Designing an antibody against a DUF4332 domain-containing protein

The antibody Fv covers a mostly helical surface of this Chloroflexota protein, where exposed aromatic and aliphatic side chains lie among charged ones. All structures and binding outcomes here are computed predictions, with nothing measured.

Target sequence: MEIVLELVKLSDLARLPGVMGIRARLYYAAGIDSVEKMAGSEPQALLRLTADFVGWTGFEGIPPLPKEVSSTIANARKLPKVVEW

Starting antibody: VH: QVQLQQSGGGSVKPGGSLKLSCSASGFTDDNYLSSWVRQTPEKRLEWVASMSESGIIYYPDTVKGRFTISRDTVKNIVYLQMSSLRSEDTAMYYCVRMKTGKDYWGQGTTVTVSS VL: DVLLTQTPLSLPVSLGEQASISCRSSQSLLLSDGNNYLEWYLQKPGQSPKLLIYKASNRLSGVPDRFSGSGSGTDFTLKISRVEAEDLGIYYCFQLLLGLPTFGGGTKLEIK

Computed backbone of the complex, before any changes:
Amino acid sequence: MEIVLELVKLSDLARLPGVMGIRARLYYAAGIDSVEKMAGSEPQALLRLTADFVGWTGFEGIPPLPKEVSSTIANARKLPKVVEW
Amino acid sequence: QVQLQQSGGGSVKPGGSLKLSCSASGFTDDNYLSSWVRQTPEKRLEWVASMSESGIIYYPDTVKGRFTISRDTVKNIVYLQMSSLRSEDTAMYYCVRMKTGKDYWGQGTTVTVSS
Amino acid sequence: DVLLTQTPLSLPVSLGEQASISCRSSQSLLLSDGNNYLEWYLQKPGQSPKLLIYKASNRLSGVPDRFSGSGSGTDFTLKISRVEAEDLGIYYCFQLLLGLPTFGGGTKLEIK
Repeated sequence: MEIVLELVKLSDLARLPGVMGIRARLYYAAGIDSVEKMAGSEPQALLRLTADFVGWTGFEGIPPLPKEVSSTIANARKLPKVVEW
Repeated sequence: QVQLQQSGGGSVKPGGSLKLSCSASGFTDDNYLSSWVRQTPEKRLEWVASMSESGIIYYPDTVKGRFTISRDTVKNIVYLQMSSLRSEDTAMYYCVRMKTGKDYWGQGTTVTVSS
Repeated sequence: DVLLTQTPLSLPVSLGEQASISCRSSQSLLLSDGNNYLEWYLQKPGQSPKLLIYKASNRLSGVPDRFSGSGSGTDFTLKISRVEAEDLGIYYCFQLLLGLPTFGGGTKLEIK
């Protein structure tokens, strides 16, 4: 049940340009688990949240960059909601 | 030598308040999640508050609105203000600085809530 | 929210025997960097919990090699190849997710 919900949420995030498997899992783990949540994010707050997440987890990938975050939020605000959960 | 030193526990009646303190010394790195974790008499470990390096605060629903984490960055002290205490809040309270592969625990402070 | 379920609740063993403890997560702990963000703690009587293993399988410095962690995604195991008296106590699995640290219910390792 929760695995199916996880896949649905990751697929929703992956609709965003540049947010594919690897990035979708990063945002999901950091608490941004839908396009709606991404669209409601403030760029500086999301940057702080992901930087803190990388800091305490020791995530070995590159954290989202300022321009990436702004673009992703803007793109999230343009997308219609296509999946309910 | 890295150390977390706690103070402020005790006994109170239901509805009462307590403030716990956690003094940090010897840390040379950063990016810890500063947390309060309690251990119930049944030995369950329960997270009750966290603060990230940049100051983002998290609570579980069980304590939201009743517990407040705060810090004094000059003195290197983290606080837990507990109010509207209930008998189920009785536990050993630990302050913890945690990140993956590296954590430090305070010595624990007992909080007892009983009539 | 992540729920961690440990089994068994109590594990009686004889000294020198192998012990095996399971932890199941309600959500995958595998992140995009290929790491599983699951940790194991031991709490000995009268002490605070001590970290043993991080990222599912990495032993902390000073932790004996008789401890090993394995698993991926949602299913994880801690094994102790030859239990010694100093290994007795309560074992917890643990995960960090965006400000919501979660512990398993604990497994008490005790002498038969």

Numbering is sequential along each chain, and antibody residues are always marked heavy or light. At the start, the heavy chain meets the target from Arg48 to Thr57, while the light chain reaches target Ile22, Tyr28 and residues from Phe53 to Glu60. Each design is compared with the baseline, the best design so far.

Design 1: what do heavy Glu53Ala and Ile56Phe do in CDR-H2? The glutamate grazes target Asp52, and the isoleucine packs against target Leu49.

Result: The pair is predicted to improve binding and becomes the baseline. The phenylalanine covers target Arg48 as well as Leu49, and light Leu98 now meets target Arg25. Broader packing may help, as may removing an acid near target Asp52.

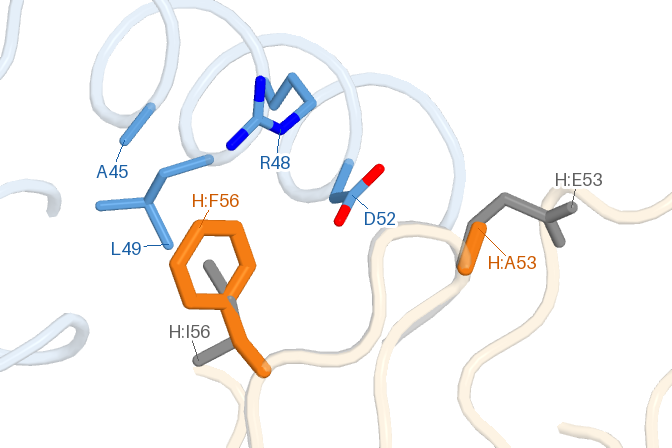
Heavy Ile56Phe and Glu53Ala near target Arg48, Leu49 and Asp52, with old side chains gray, new ones orange and target residues blue. Here and below, any dashes link polar atoms that lie close in one sampled model; a bond that most other predictions lack is treated as absent in the text.

Design 2: how does light Leu96Phe fare? This CDR-L3 leucine packs against target Trp56 and hydrogen-bonds to it through the backbone.

Result: Predicted binding improves, and the mutation is kept. Phenylalanine preserves both interactions, while neighboring light Leu97 gains contacts with target Ile22 and Trp56. An aromatic ring probably fits the tryptophan more snugly.

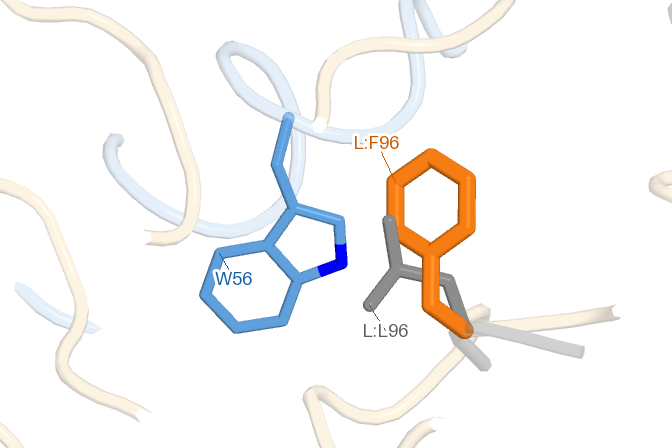
Light Leu96Phe beside target Trp56.

Design 3: what follows from heavy Asn31Lys with light Leu31Lys and Asn35Asp? Heavy Asn31 rests on target Gly55, light Leu31 on target Ile22, Phe53 and Phe59, and light Asn35 hydrogen-bonds to target Glu60.

Result: The set is predicted to impair binding severely, and no reliable pose emerges. A lysine in a hydrophobic patch and an aspartate facing a glutamate are both plausible causes.

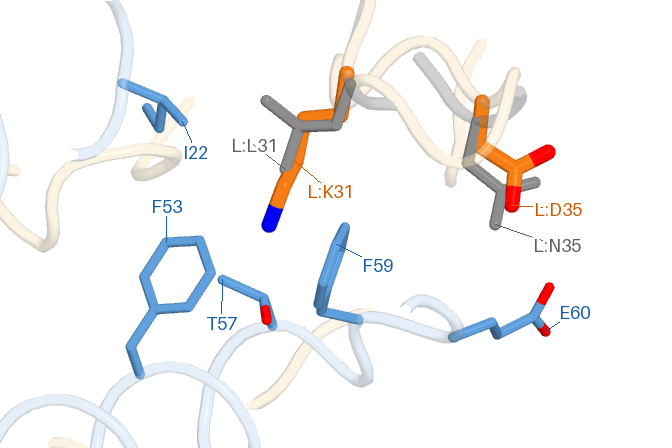
Light Leu31Lys and Asn35Asp overlaid on the baseline pose, near target Ile22, Phe53, Phe59 and Glu60.

Design 4: what about heavy Asn31His alone, at the CDR-H1 position that rests on target Gly55?

Result: Predicted binding is essentially unchanged, so the baseline stays. Histidine keeps that contact and adds a backbone hydrogen bond to target Trp56, without evident benefit.

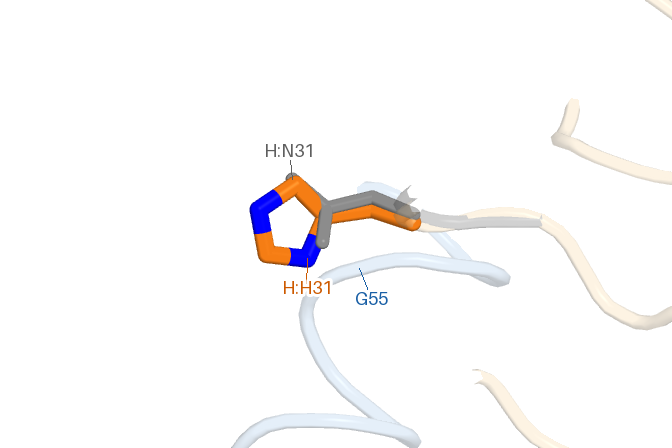
Heavy Asn31His beside target Gly55.

Design 5: what happens with heavy Leu33Phe plus light Tyr37Phe and Leu97Ser? Heavy Leu33 touches target Trp56, and light Tyr37 touches target Thr57. Light Leu97 packs against target Ile22 and Phe53, with a backbone hydrogen bond to Trp56.

Result: These mutations are predicted to impair binding greatly. The antibody sits differently, with both phenylalanines against target Trp56 and the serine making no lasting contact. Lost hydrophobic packing or crowding around the tryptophan could be responsible.

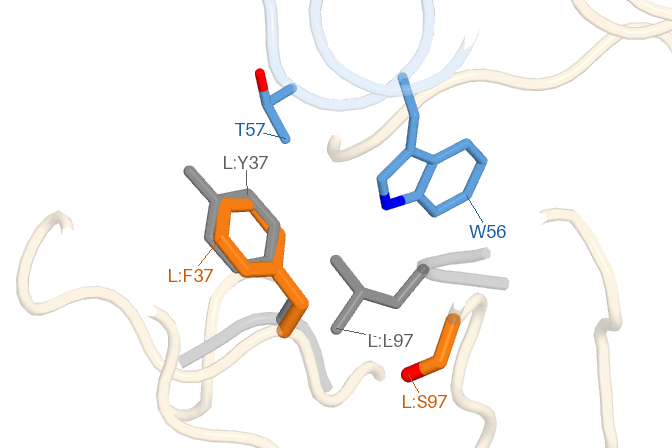
Light Tyr37Phe and Leu97Ser near target Trp56 and Thr57, with the old antibody overlaid on the new pose.

Design 6: how do heavy Ala53His and Thr100Gln combine with light Tyr37Asn? The alanine skims target Asp52. The threonine, in CDR-H3, hydrogen-bonds to the backbone of target Trp56 and Thr57, and both it and the tyrosine pack against Thr57.

Result: Predicted binding falls sharply, with no dependable pose. Changing both residues that cradle target Thr57 may undo the fit there.

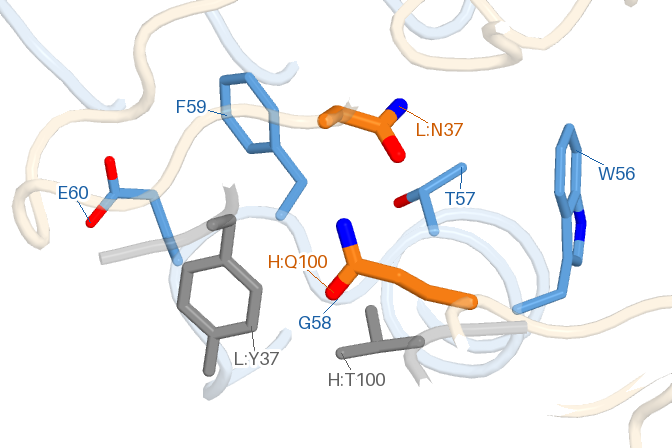
Heavy Thr100Gln and light Tyr37Asn near target Trp56 and Thr57.

Design 7: what comes of heavy Tyr32His and Phe56Leu with light Leu97Tyr? Heavy Tyr32 brushes target Trp56, and heavy Phe56 covers target Ala30, Arg48 and Leu49. Light Leu97 contacts target Ile22, Phe53 and Trp56.

Result: This combination is predicted to impair binding. Heavy Leu56 retains only target Leu49. Light Tyr97 keeps target Phe53 and hydrogen-bonds to Arg25, but gives up Ile22 and Trp56. The new bond probably cannot repay the lost packing.

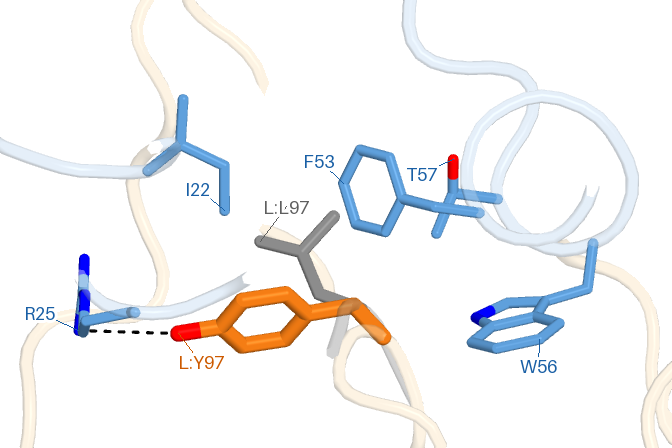
Light Leu97Tyr among target Ile22, Arg25, Phe53 and Trp56.

Design 8: where do light Ser28Trp, Asp33Glu and Leu98Val lead? The serine grazes target Arg25, and the leucine packs against target Ile22, Arg25 and Leu26. The aspartate contacts target Phe59 and Glu60, placing like charges close together.

Result: Together they are predicted to improve binding and form the new baseline. The tryptophan lies against target Leu7 and Arg25, with a backbone hydrogen bond to Glu6. The valine meets target Tyr28, and the glutamate has no persistent contact. Wider coverage of the target's first helix and less repulsion may both contribute.

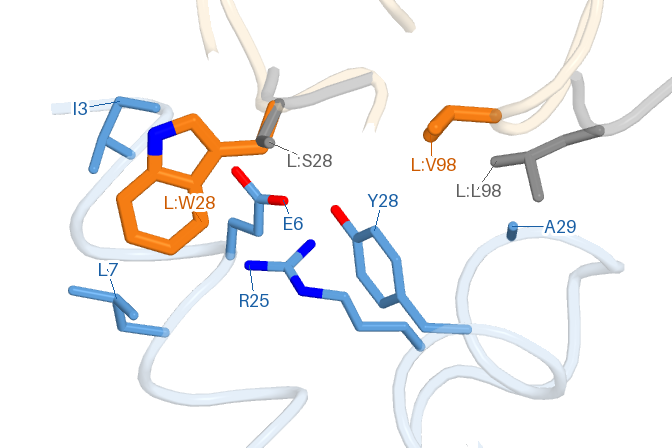
Light Ser28Trp and Leu98Val near target Glu6, Leu7, Arg25 and Tyr28, with the old antibody overlaid on the new pose.

Design 9: what is the effect of heavy Ala53Arg and Ser54Gln? The alanine hardly reaches target Asp52, whereas the serine hydrogen-bonds to it through side chain and backbone and packs against target Arg48.

Result: A large loss of binding is predicted, and the pose becomes uncertain. Although arginine could in principle pair with the aspartate, glutamine may be too long to reproduce the serine's bonds.

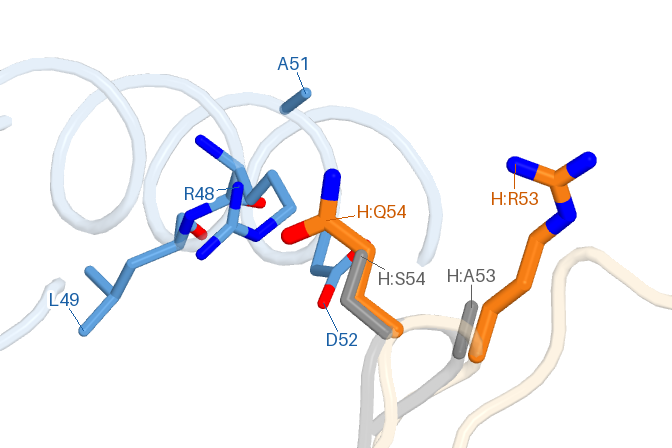
Heavy Ala53Arg and Ser54Gln overlaid on the baseline pose, near target Arg48 and Asp52.

Design 10: how do heavy Ala53Leu and Thr100Ile work with light Leu30Tyr? The alanine skims target Asp52, and the leucine skims target Arg25. The threonine hydrogen-bonds to the backbone of target Trp56 and Thr57 and packs against the latter.

Result: Binding is predicted to improve, and all three carry forward. The tyrosine packs against target Arg25 and hydrogen-bonds to it, a plausible source of the gain. The isoleucine keeps the backbone bond to target Trp56 and the packing on Thr57, while heavy Leu53 remains peripheral. Light Lys55 loses its salt bridge to target Glu60.

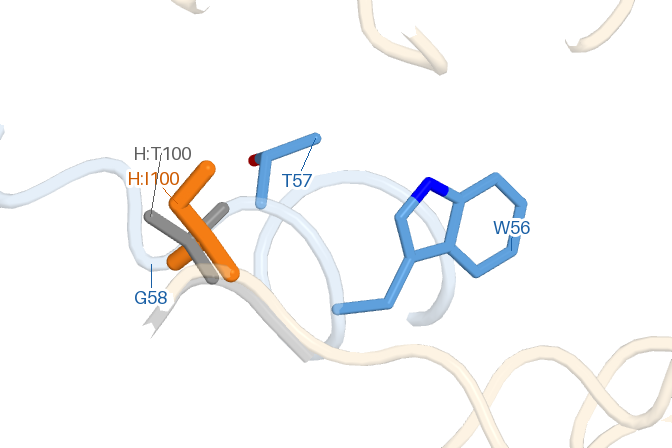
Heavy Thr100Ile beside target Trp56 and Thr57.

Design 11: what about heavy Leu53Tyr, Phe56Ser and Ile100Gly? The leucine brushes target Asp52, and the phenylalanine covers target Ala45, Arg48 and Leu49. The isoleucine packs against target Thr57 and shares a backbone hydrogen bond with target Trp56.

Result: The trio is predicted to impair binding heavily. The tyrosine stays peripheral, the serine loses touch with the target, and the glycine keeps only the backbone bond. Stripping away nonpolar packing is the likely cost.

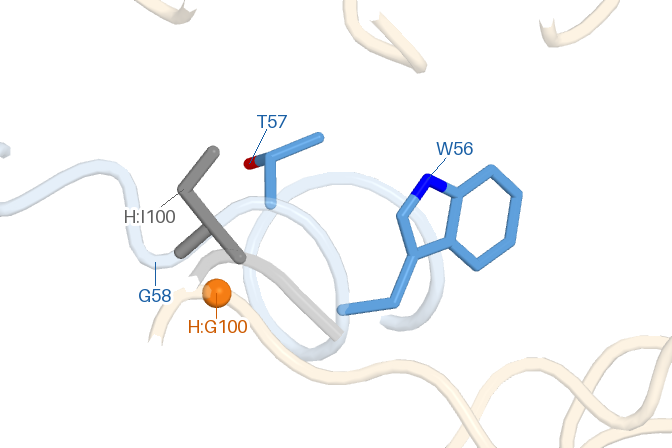
Heavy Ile100Gly beside target Trp56 and Thr57.

Design 12: how do heavy Leu33Ile and Ser54Gln fare with light Tyr30Phe? The leucine touches target Trp56, the serine engages target Arg48 and Asp52, and the tyrosine packs against and hydrogen-bonds to target Arg25.

Result: Predicted binding is far weaker, with no trustworthy pose. Heavy Ser54Gln is a suspect again, though phenylalanine also lacks the hydroxyl for bonding to target Arg25.

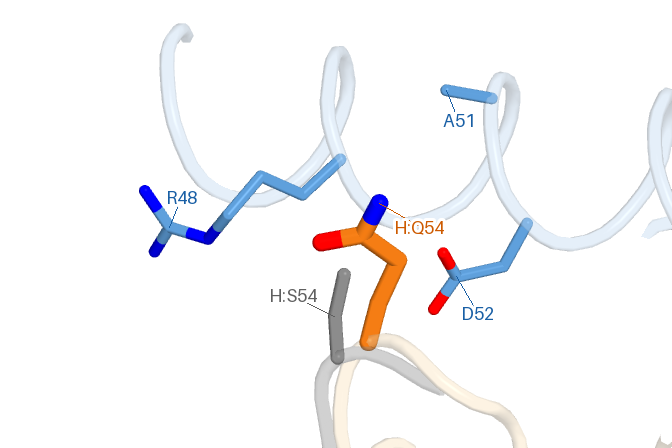
Heavy Ser54Gln overlaid on the baseline pose, near target Arg48 and Asp52.

Design 13: what does heavy Ser52Pro do alone? This serine hydrogen-bonds to target Asp52 and packs against both it and target Trp56.

Result: The single mutation is predicted to impair binding markedly. Proline loses the aspartate and only grazes the tryptophan, and heavy Phe56 slips off target Arg48. The missing hydroxyl probably matters, and proline may also distort the loop.

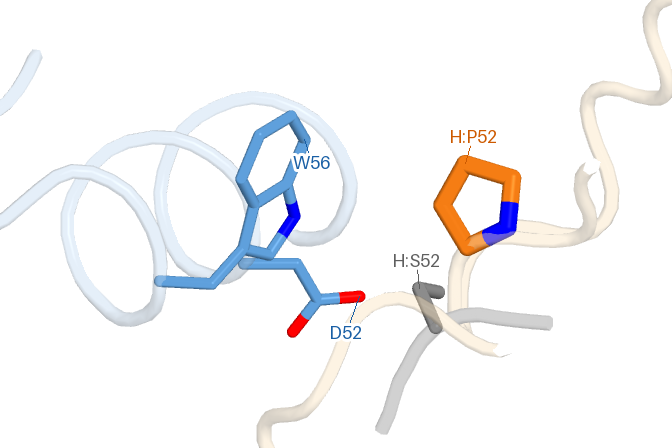
Heavy Ser52Pro near target Asp52 and Trp56.

Design 14: what follows from heavy Asn31Thr with light Gln27Trp and Phe96Tyr? The asparagine rests on target Gly55 and the phenylalanine on target Trp56. The glutamine hydrogen-bonds to target Glu2 and Tyr28 and packs against Glu6.

Result: Predicted binding drops steeply, and no convincing pose is found. Tryptophan may be unable to replace the glutamine's bonds, or the tyrosine hydroxyl may lack room.

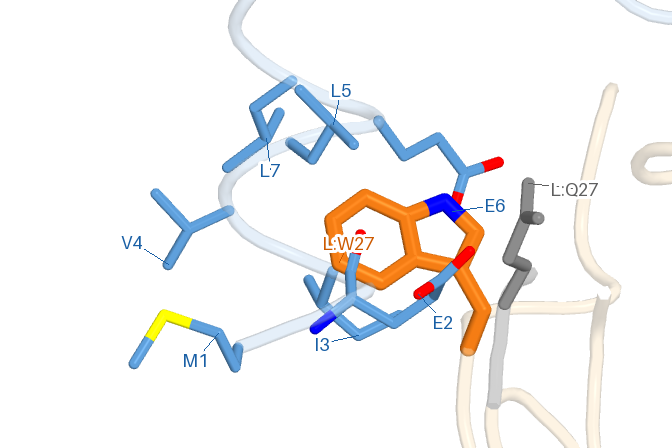
Light Gln27Trp overlaid on the baseline pose, near target Glu2, Ile3 and Glu6.

Design 15: what happens with heavy Ser52Tyr, Leu53Ile and Ser54Val? Both serines hydrogen-bond to target Asp52, which the leucine just brushes.

Result: These changes are predicted to impair binding severely, leaving the pose unresolved. Bulkier side chains probably deny the aspartate its close hydroxyl partners.

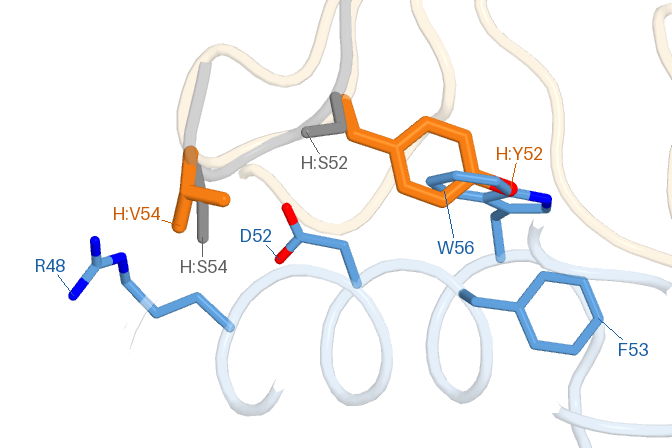
Heavy Ser52Tyr and Ser54Val overlaid on the baseline pose, near target Arg48, Asp52 and Trp56.

Design 16: how does heavy Ser52Thr combine with light Phe96Glu and Leu97Glu? The serine engages target Asp52 and Trp56, the phenylalanine packs against Trp56, and the leucine lies against target Phe53 and Thr57.

Result: Much poorer binding is predicted, without a reliable pose. Burying acids against aromatic rings is probably costly, though the threonine's share cannot be separated.

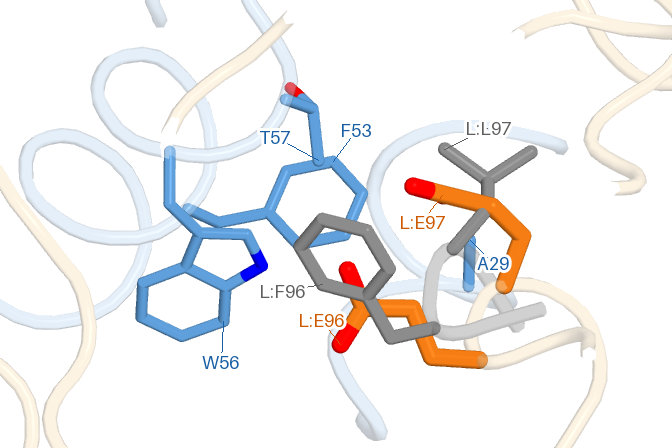
Light Phe96Glu and Leu97Glu overlaid on the baseline pose, near target Phe53, Trp56 and Thr57.

Design 10 is the best overall, with a confidently modelled interface and far better predicted binding than the start. It carries heavy Glu53Leu, Ile56Phe and Thr100Ile, and light Ser28Trp, Leu30Tyr, Asp33Glu, Leu96Phe and Leu98Val.

Final antibody: VH: QVQLQQSGGGSVKPGGSLKLSCSASGFTDDNYLSSWVRQTPEKRLEWVASMSLSGFIYYPDTVKGRFTISRDTVKNIVYLQMSSLRSEDTAMYYCVRMKIGKDYWGQGTTVTVSS VL: DVLLTQTPLSLPVSLGEQASISCRSSQWLYLSEGNNYLEWYLQKPGQSPKLLIYKASNRLSGVPDRFSGSGSGTDFTLKISRVEAEDLGIYYCFQFLVGLPTFGGGTKLEIK

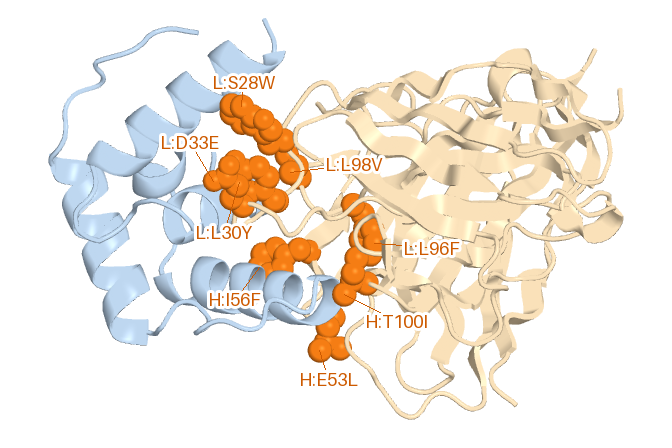
The final complex, with the target pale blue, the antibody pale orange and side chains that differ from the start as orange spheres.

What does this target want from a binder? The predictions favor nonpolar packing around target Phe53, Trp56 and Thr57, supplied by light Phe96 and Leu97 and heavy Leu33 and Ile100. They favor small hydroxyl side chains at heavy 52 and 54 for target Asp52, and an aromatic ring at heavy 56 over target Arg48 and Leu49. In CDR-L1, they favor tryptophan at light 28 against the target's first helix, tyrosine at light 30 for target Arg25, and glutamine at light 27 for target Glu2 and Tyr28.

Only light Leu96Phe and heavy Ser52Pro isolate a predicted gain or loss, so the other preferences are inferred from combinations. On that evidence, avoid charges in the hydrophobic patch, acids facing target Glu60, smaller side chains at heavy 56 or 100, and proline or bulky replacements for the serines that hold target Asp52.